Student: An arginine sits next to the last residue of this target, a Mor transcription activator family protein from Lachnospiraceae. How does an antibody Fv meet it and its neighbours?

Target: MSYKKADKILPKELLEMIQQYVEGESIYIPRRTEHRRSWGDGTGIRQEIAARNSMLYRDYQDGTDPHRLADKYCLSLKSVQRILLQERRK

Starting Fv: VH: EVQLVQSGAEVKKPGESLKISCKGSGYTFTDYAIGWVRQMPGKGLEWMGDILIEDDEPYYSEKFKVQVTISADKSISTAYLQWSSLKASDTAMYYCARVESIVSGNLAYWGQGTLVTVSS VL: DIVMTQTPLSLSVTPGQPASISCRSSQSLLDPGGKNYLHWYLQKPGQSPQLLIYEASNRFEGVPDRFSGSGSGTDFTLKISRVEAEDVGVYYCMQAIQPPYTFGQGTKVEIK

This is the structural model for those sequences.
């Protein structure tokens, strides 16, 4: 079994998206179960992330603290704080 | 010890380009943002913008957005402020500062300043 | 843009006496998380600014306990319980709740 470095095989943008969820750890990437071609192209996932970030910011404005946001959205606290800053700057 | 060391004073003529630097040491440079603050002679402080170093993502005050470029080179722990064509009105002291918390925007550690003088 | 208004703009103080500086913002600086993104800086003559108080009331490390900050929303105060010669300079408040981040005009503190 070979160990592969993510920065050597993944596009930079995709790696950065994954790092919002996990960083500095090993994760298992399952084999595709069928002919599931793609989860959409890059524009689809960016739209999904944008919608997530808007919902997260709305929850924050409604009083949910960043630690609870990290738990709810399965994000690191660092990523939550970055999202809050970026949403506030819109 | 956290330090931000800026490049030396500059005397320039209108129309010339300039790139000033801010080198961070004593901490993990990519963990923080670097902000830029202008102080015109005898005047108060003006926030120009900042850069999220890890993301290489600058953000500009609308006043300065087309006038300057904010950038960084992670490999040498250095942030930059750059003009393509200086004007006499760019004469000022320019400070870099480390943003302690990006959500809070508190500027905890400051460089010594770079005096830029633009005159004919 | 959020306008930050400091009063007074100049203050002459006898050593050992208290000083108080007001900072008012044109909009609330209180975020939904209960923090006020209002910071106080001191620029001593010929020096870079230095952080004194962050998030309205927290002293930055190394700042003497004679400095205190208070206030919330739109109305903030920096107090120096006993002014010393080394406290001379220009004091600025700054908001960081929304860009562009803005400073007050500054309050020049001198020893009388």

Tutor: The complexes are modelled, so every structure and binding outcome is a prediction rather than a measurement. Numbering runs sequentially along each chain. That arginine, target Arg89, meets heavy-chain Asp50 and Tyr59 and light-chain Pro99 and Tyr101. The heavy chain also covers the helix leading up to it, while light-chain CDR1 reaches target Tyr60 and Gln61.

Student: The starting Fv is our first parent. A colleague thinks serine in place of heavy-chain Ile102 binds more poorly. Is that true?

Tutor: No, predicted binding is comparable, and the parent stays. In CDR3, isoleucine rests against target Gln81, Arg82 and Leu85. Serine loses the Arg82 contact, but hydrogen bonds appear from heavy-chain Asp55 to target Gln86 and from heavy-chain Ser101 to target Gln81, perhaps compensating.

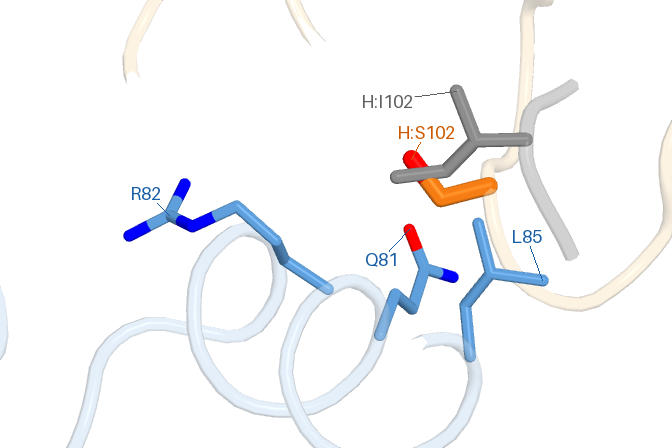
Serine (orange) in place of heavy-chain Ile102 (gray), with target Gln81, Arg82 and Leu85 (blue). Dashes in these pictures mark polar contacts in a single prediction; only those that persist from model to model count as bonds in the text.

Student: With threonine in place of light-chain Ala96 and asparagine in place of light-chain Pro99, would the Fv hold more firmly?

Tutor: No, it is predicted to hold less firmly. In the parent's CDR3, the alanine grazes target Arg88 and the proline lies against target Arg89. The variant has no reliable pose, so neither change can be singled out.

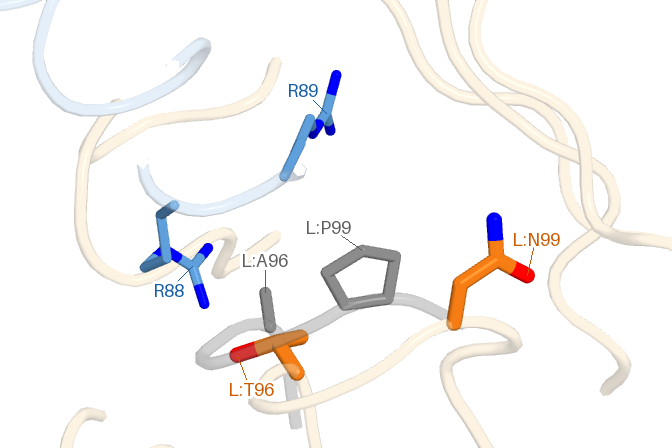
Threonine and asparagine in place of light-chain Ala96 and Pro99, with target Arg88 and Arg89.

Student: Does tryptophan in place of light-chain Tyr101 disrupt association?

Tutor: Yes, severely, in the prediction. This CDR3 tyrosine hydrogen-bonds to target Arg89. Tryptophan is bulkier and lacks the hydroxyl, a plausible cause, though the variant cannot be placed with confidence.

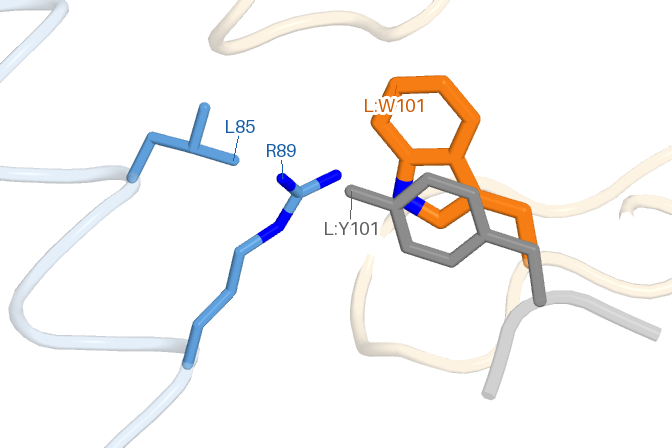
Tryptophan in place of light-chain Tyr101, with target Leu85 and Arg89.

Student: I'm worried isoleucine in place of heavy-chain Asp50 might wreck binding. Should I be?

Tutor: Yes, binding is predicted to worsen greatly. This CDR2 aspartate forms a salt bridge with target Arg89. No dependable pose emerges, but isoleucine presumably leaves that positive charge without its partner.

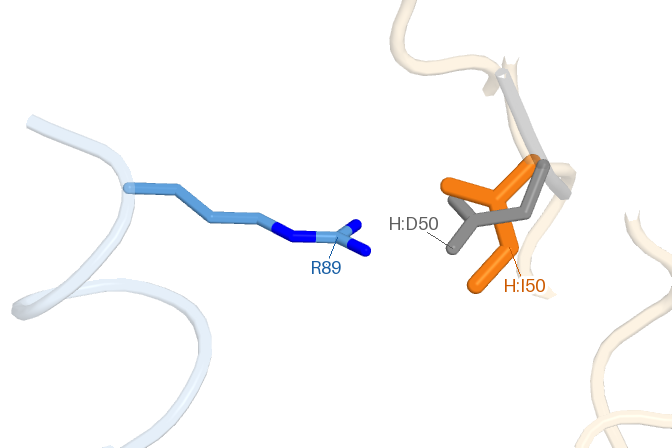
Isoleucine in place of heavy-chain Asp50, laid onto the parent's pose, with target Arg89.

Student: Rank glutamate in place of light-chain Ile97 against the parent. Which binds more strongly?

Tutor: Neither; the predictions look equivalent, so the parent stays. This CDR3 position trades a backbone hydrogen bond to target Arg88 for a faint touch, while light-chain Asp31 gains packing against target Tyr60. An acid near an arginine does not guarantee a salt bridge.

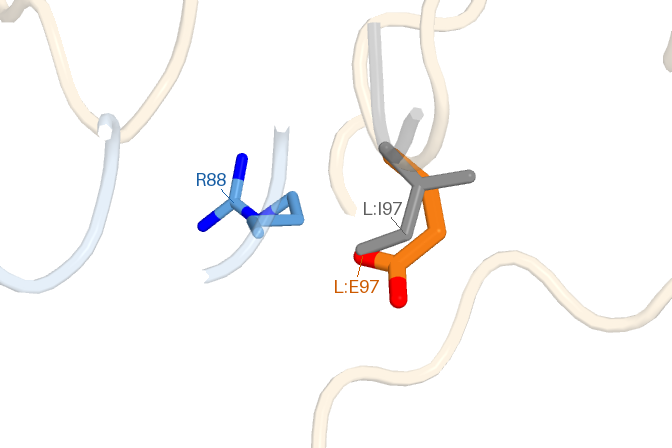
Glutamate in place of light-chain Ile97, with target Arg88.

Student: My colleague expects poorer binding from lysine in place of heavy-chain Leu52, histidine in place of light-chain Tyr37 and methionine in place of light-chain Pro99. Do you agree?

Tutor: Yes, predicted binding is far poorer. In the parent, the leucine meets target Leu85, the tyrosine brushes target Tyr60 and Arg88, and the proline meets target Arg89. Lysine may be unwelcome beside a hydrophobic residue on a basic helix, but the variant's pose is uncertain and the changes are not separated.

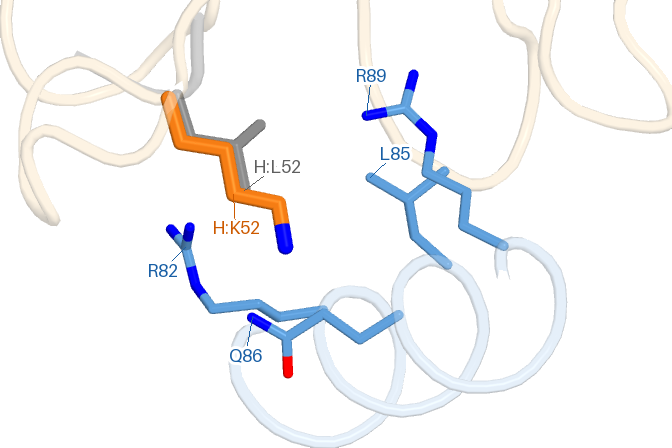
Lysine in place of heavy-chain Leu52, laid onto the parent's pose, with target Arg82, Leu85, Gln86 and Arg89.

Student: Had the light chain carried glycine in place of Pro32, arginine in place of Gly33 and serine in place of Tyr37, would the Fv grip more firmly?

Tutor: No, the expected grip is much weaker, with no trustworthy pose. The CDR1 proline nestles against target Tyr60 and Gln61, while the other two residues only skim the target. Losing both rings could loosen this loop, though the arginine may contribute too.

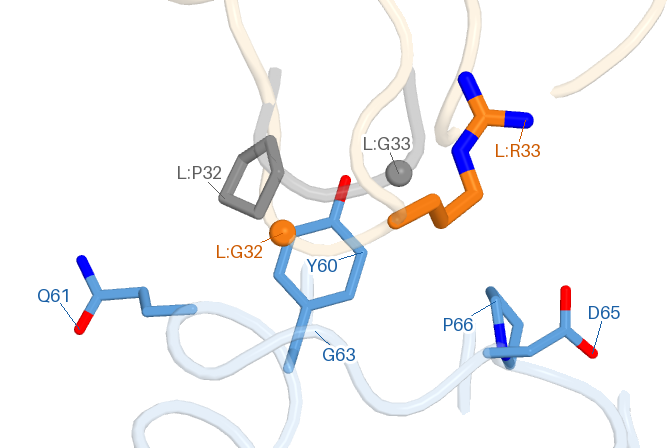
Glycine and arginine in place of light-chain Pro32 and Gly33, with target Tyr60, Gln61 and Asp65.

Student: Does arginine in place of light-chain Pro99 disrupt association on its own?

Tutor: Yes, modelled association is badly disrupted. The new contacts are unresolved, but the proline lies against target Arg89, where another positive charge could be repelled. Since the variants carrying asparagine or methionine here also suffer, the ring itself may matter.

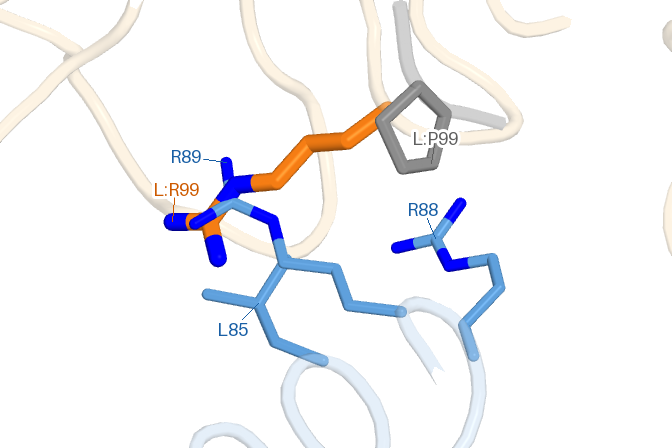
Arginine in place of light-chain Pro99, laid onto the parent's pose, with target Leu85, Arg88 and Arg89.

Student: Should I worry about glutamine in place of heavy-chain Val103, with leucines in place of light-chain Asp31 and Ile97?

Tutor: Yes, binding is predicted to fall sharply. In the parent, the valine sits against target Gln81, it and the isoleucine make backbone hydrogen bonds to target Arg88, and the aspartate hydrogen-bonds to target Tyr60. Without a credible variant pose, the cause stays open.

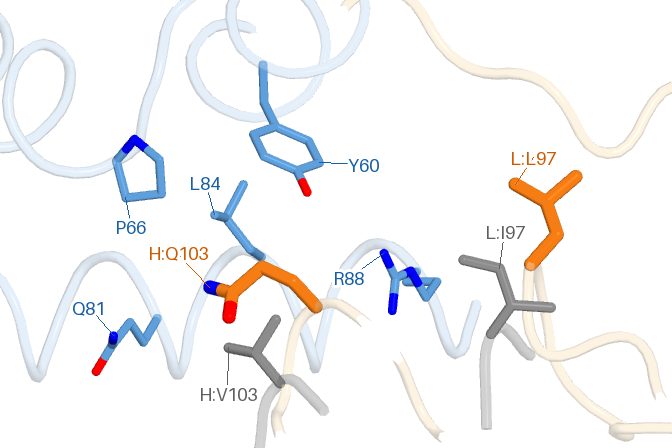
Glutamine in place of heavy-chain Val103 and leucine in place of light-chain Ile97, with target Gln81, Leu84 and Arg88.

Student: Which ranks higher, the parent or a variant with alanine in place of heavy-chain Val103, asparagine in place of light-chain Asp31 and phenylalanine in place of light-chain Tyr101?

Tutor: The parent is predicted to bind far more strongly. Alanine offers target Gln81 less surface, asparagine removes a charge beside target Tyr60, and phenylalanine has no hydroxyl for target Arg89. Any of these could matter, and the variant's placement is unreliable.

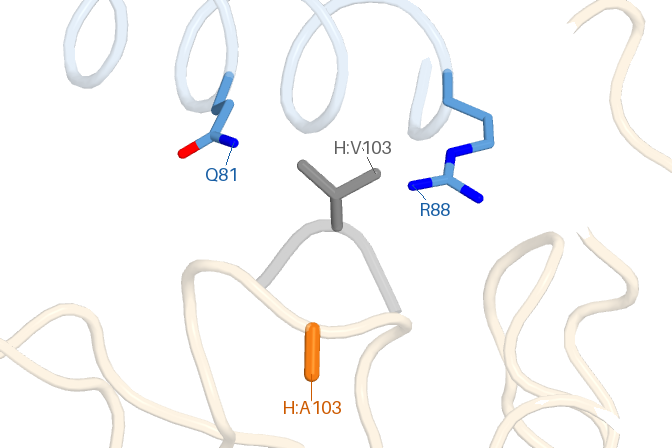
Alanine in place of heavy-chain Val103, laid onto the parent's pose, with target Gln81 and Arg88.

Student: Is my colleague correct that valine in place of heavy-chain Ile102, with leucine in place of heavy-chain Val103, binds more poorly?

Tutor: No, predicted binding is far stronger, and this becomes the parent. Valine keeps the contacts with target Gln81, Arg82 and Leu85, while the longer leucine retains target Gln81 and reaches target Leu84. Heavy-chain Leu52 and Asp55 also pick up target Gln86. Added hydrophobic contact plausibly helps, but the credit belongs to the pair.

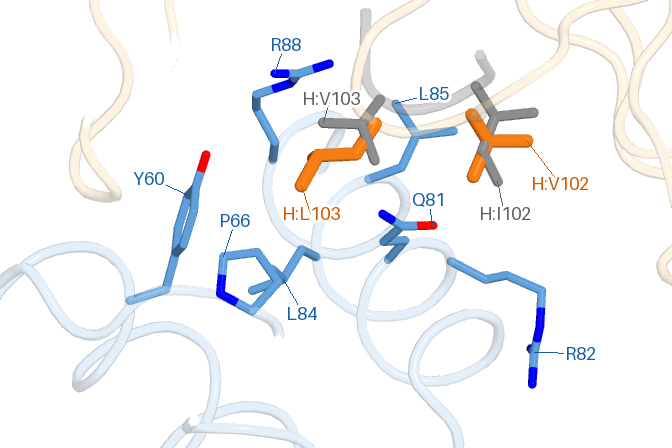
Valine and leucine in place of heavy-chain Ile102 and Val103, with target Gln81, Arg82, Leu84 and Leu85.

Student: Would phenylalanine in place of light-chain Tyr37 make that parent hold more firmly?

Tutor: Yes, more firmly by prediction, and the change carries forward. Either ring only grazes target Tyr60 and Arg88, so the contacts do not explain why dropping the hydroxyl helps.

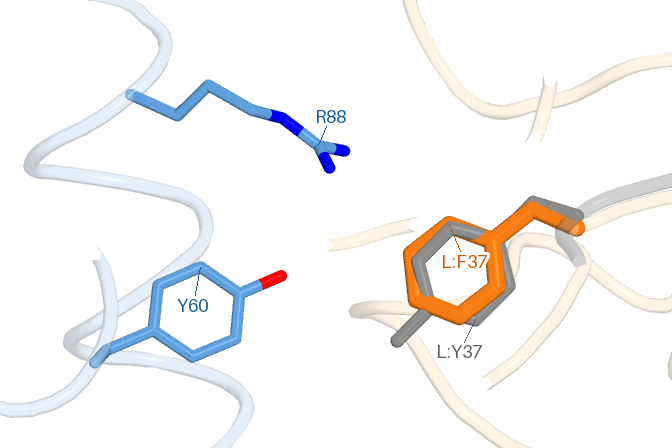
Phenylalanine in place of light-chain Tyr37, with target Tyr60 and Arg88.

Student: Is association disrupted by lysine in place of heavy-chain Glu100, proline in place of light-chain Gly33 and valine in place of light-chain Ile97?

Tutor: No, computed association is promoted, and all three enter the parent. Where glycine hardly reaches the target, proline fits against its Tyr60, Gly63, Thr64 and Asp65. Valine preserves the backbone bond to target Arg88. Glutamate's faint touch on target Lys78 goes, and lysine finds no steady partner, but heavy-chain Tyr32 now hydrogen-bonds to that target residue. Heavy-chain CDR3 loses some packing. The proline's fit is a tempting explanation, though this trial does not isolate it.

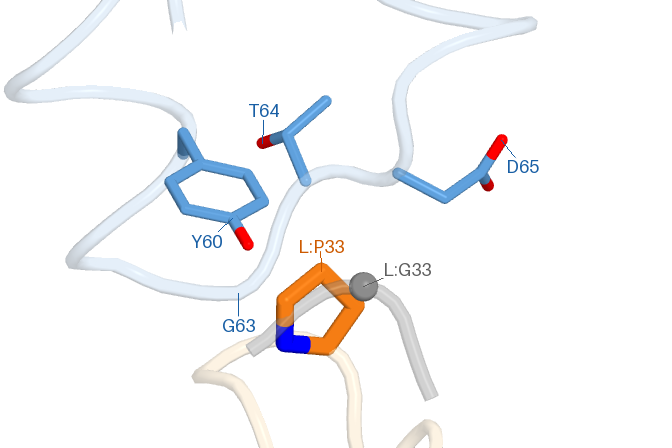
Proline in place of light-chain Gly33, with target Tyr60, Gly63, Thr64 and Asp65.

Student: Might glutamine in place of heavy-chain Leu52, with tyrosine in place of light-chain Pro32, wreck binding?

Tutor: Yes, it is predicted to become much worse. Leucine's packing against target Leu85 and Gln86 gives way to glancing contacts. Tyrosine keeps target Tyr60 but exchanges target Gln61 for Asp65 and Pro66. Light-chain Asp31 gains a salt bridge to target Arg88 while heavy-chain Glu54 loses its bridge to target Arg82, suggesting a shifted interface.

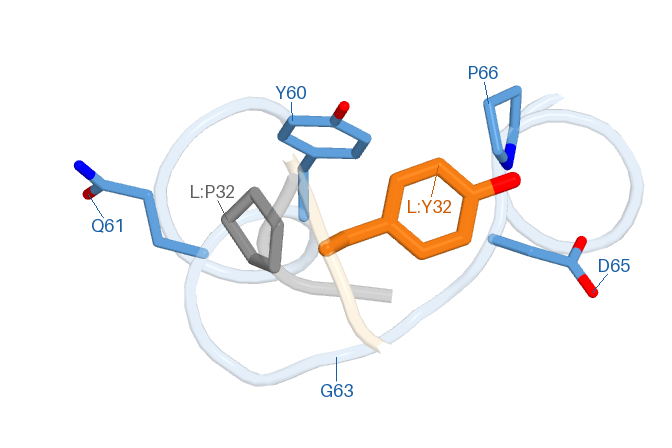
Tyrosine in place of light-chain Pro32, with target Tyr60, Gln61, Asp65 and Pro66.

Student: How does serine in place of heavy-chain Val102, with methionine in place of light-chain Pro32, rank against the parent?

Tutor: The parent's expected binding is far stronger, so it stays. Serine loses valine's packing against target Gln81 and Arg82, and methionine merely brushes target Tyr60 and Gln61. Serine is tolerated here in the starting Fv, which casts suspicion on losing the proline, although the backgrounds differ.

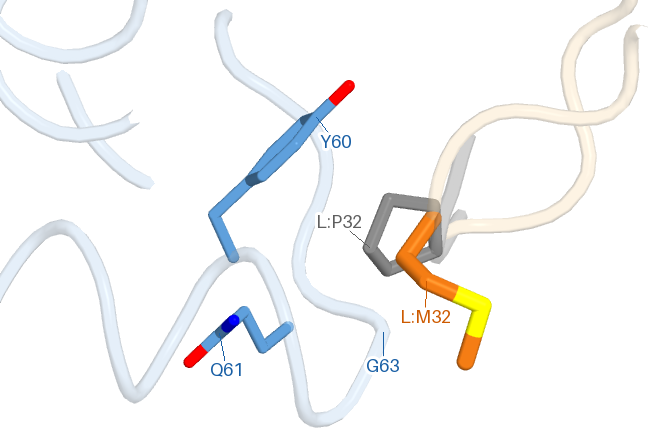
Methionine in place of light-chain Pro32, with target Tyr60, Gln61 and Gly63.

Student: Which design ranks highest overall?

Tutor: The one carrying heavy-chain Lys100, Val102 and Leu103 with light-chain Pro33, Phe37 and Val97. Its modelled interface is confident, and its predicted binding far exceeds the starting Fv's.

Sequence: VH: EVQLVQSGAEVKKPGESLKISCKGSGYTFTDYAIGWVRQMPGKGLEWMGDILIEDDEPYYSEKFKVQVTISADKSISTAYLQWSSLKASDTAMYYCARVKSVLSGNLAYWGQGTLVTVSS VL: DIVMTQTPLSLSVTPGQPASISCRSSQSLLDPPGKNFLHWYLQKPGQSPQLLIYEASNRFEGVPDRFSGSGSGTDFTLKISRVEAEDVGVYYCMQAVQPPYTFGQGTKVEIK

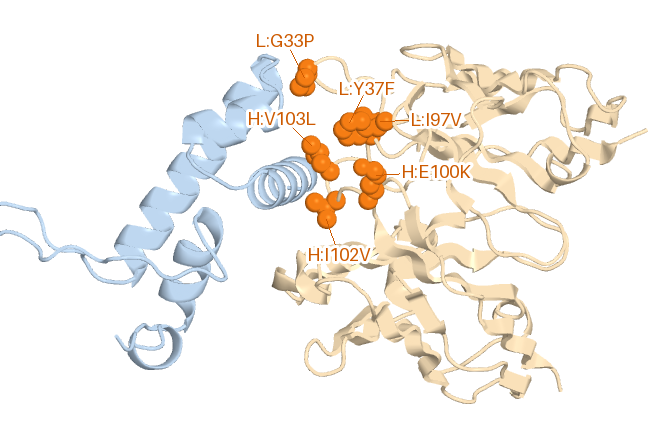
The whole final complex, with the target pale blue, the binder pale orange and side chains differing from the start as orange spheres.

Student: What does this target want from a binder?

Tutor: The predictions favor acidic and hydrogen-bonding partners for its basic helix: heavy-chain Asp50 and light-chain Tyr101 for target Arg89, heavy-chain Glu54 and Asp55 for target Arg82, and heavy-chain Asp31 and Tyr32 for target Lys78. They favor aliphatic side chains at heavy-chain 52, 102 and 103, along target Gln81 to Gln86. Around target Tyr60, they favor prolines at light-chain 32 and 33 and phenylalanine at light-chain 37, while light-chain 97 is more forgiving. Several of these preferences rest on grouped changes or contacts alone.

They disfavor replacing heavy-chain Leu52 with a polar residue or giving up light-chain Pro32, both seen only in combination. The clearest things to avoid surround target Arg89: a hydrophobe at heavy-chain 50, a bulkier ring at light-chain 101 and a positive charge at light-chain 99.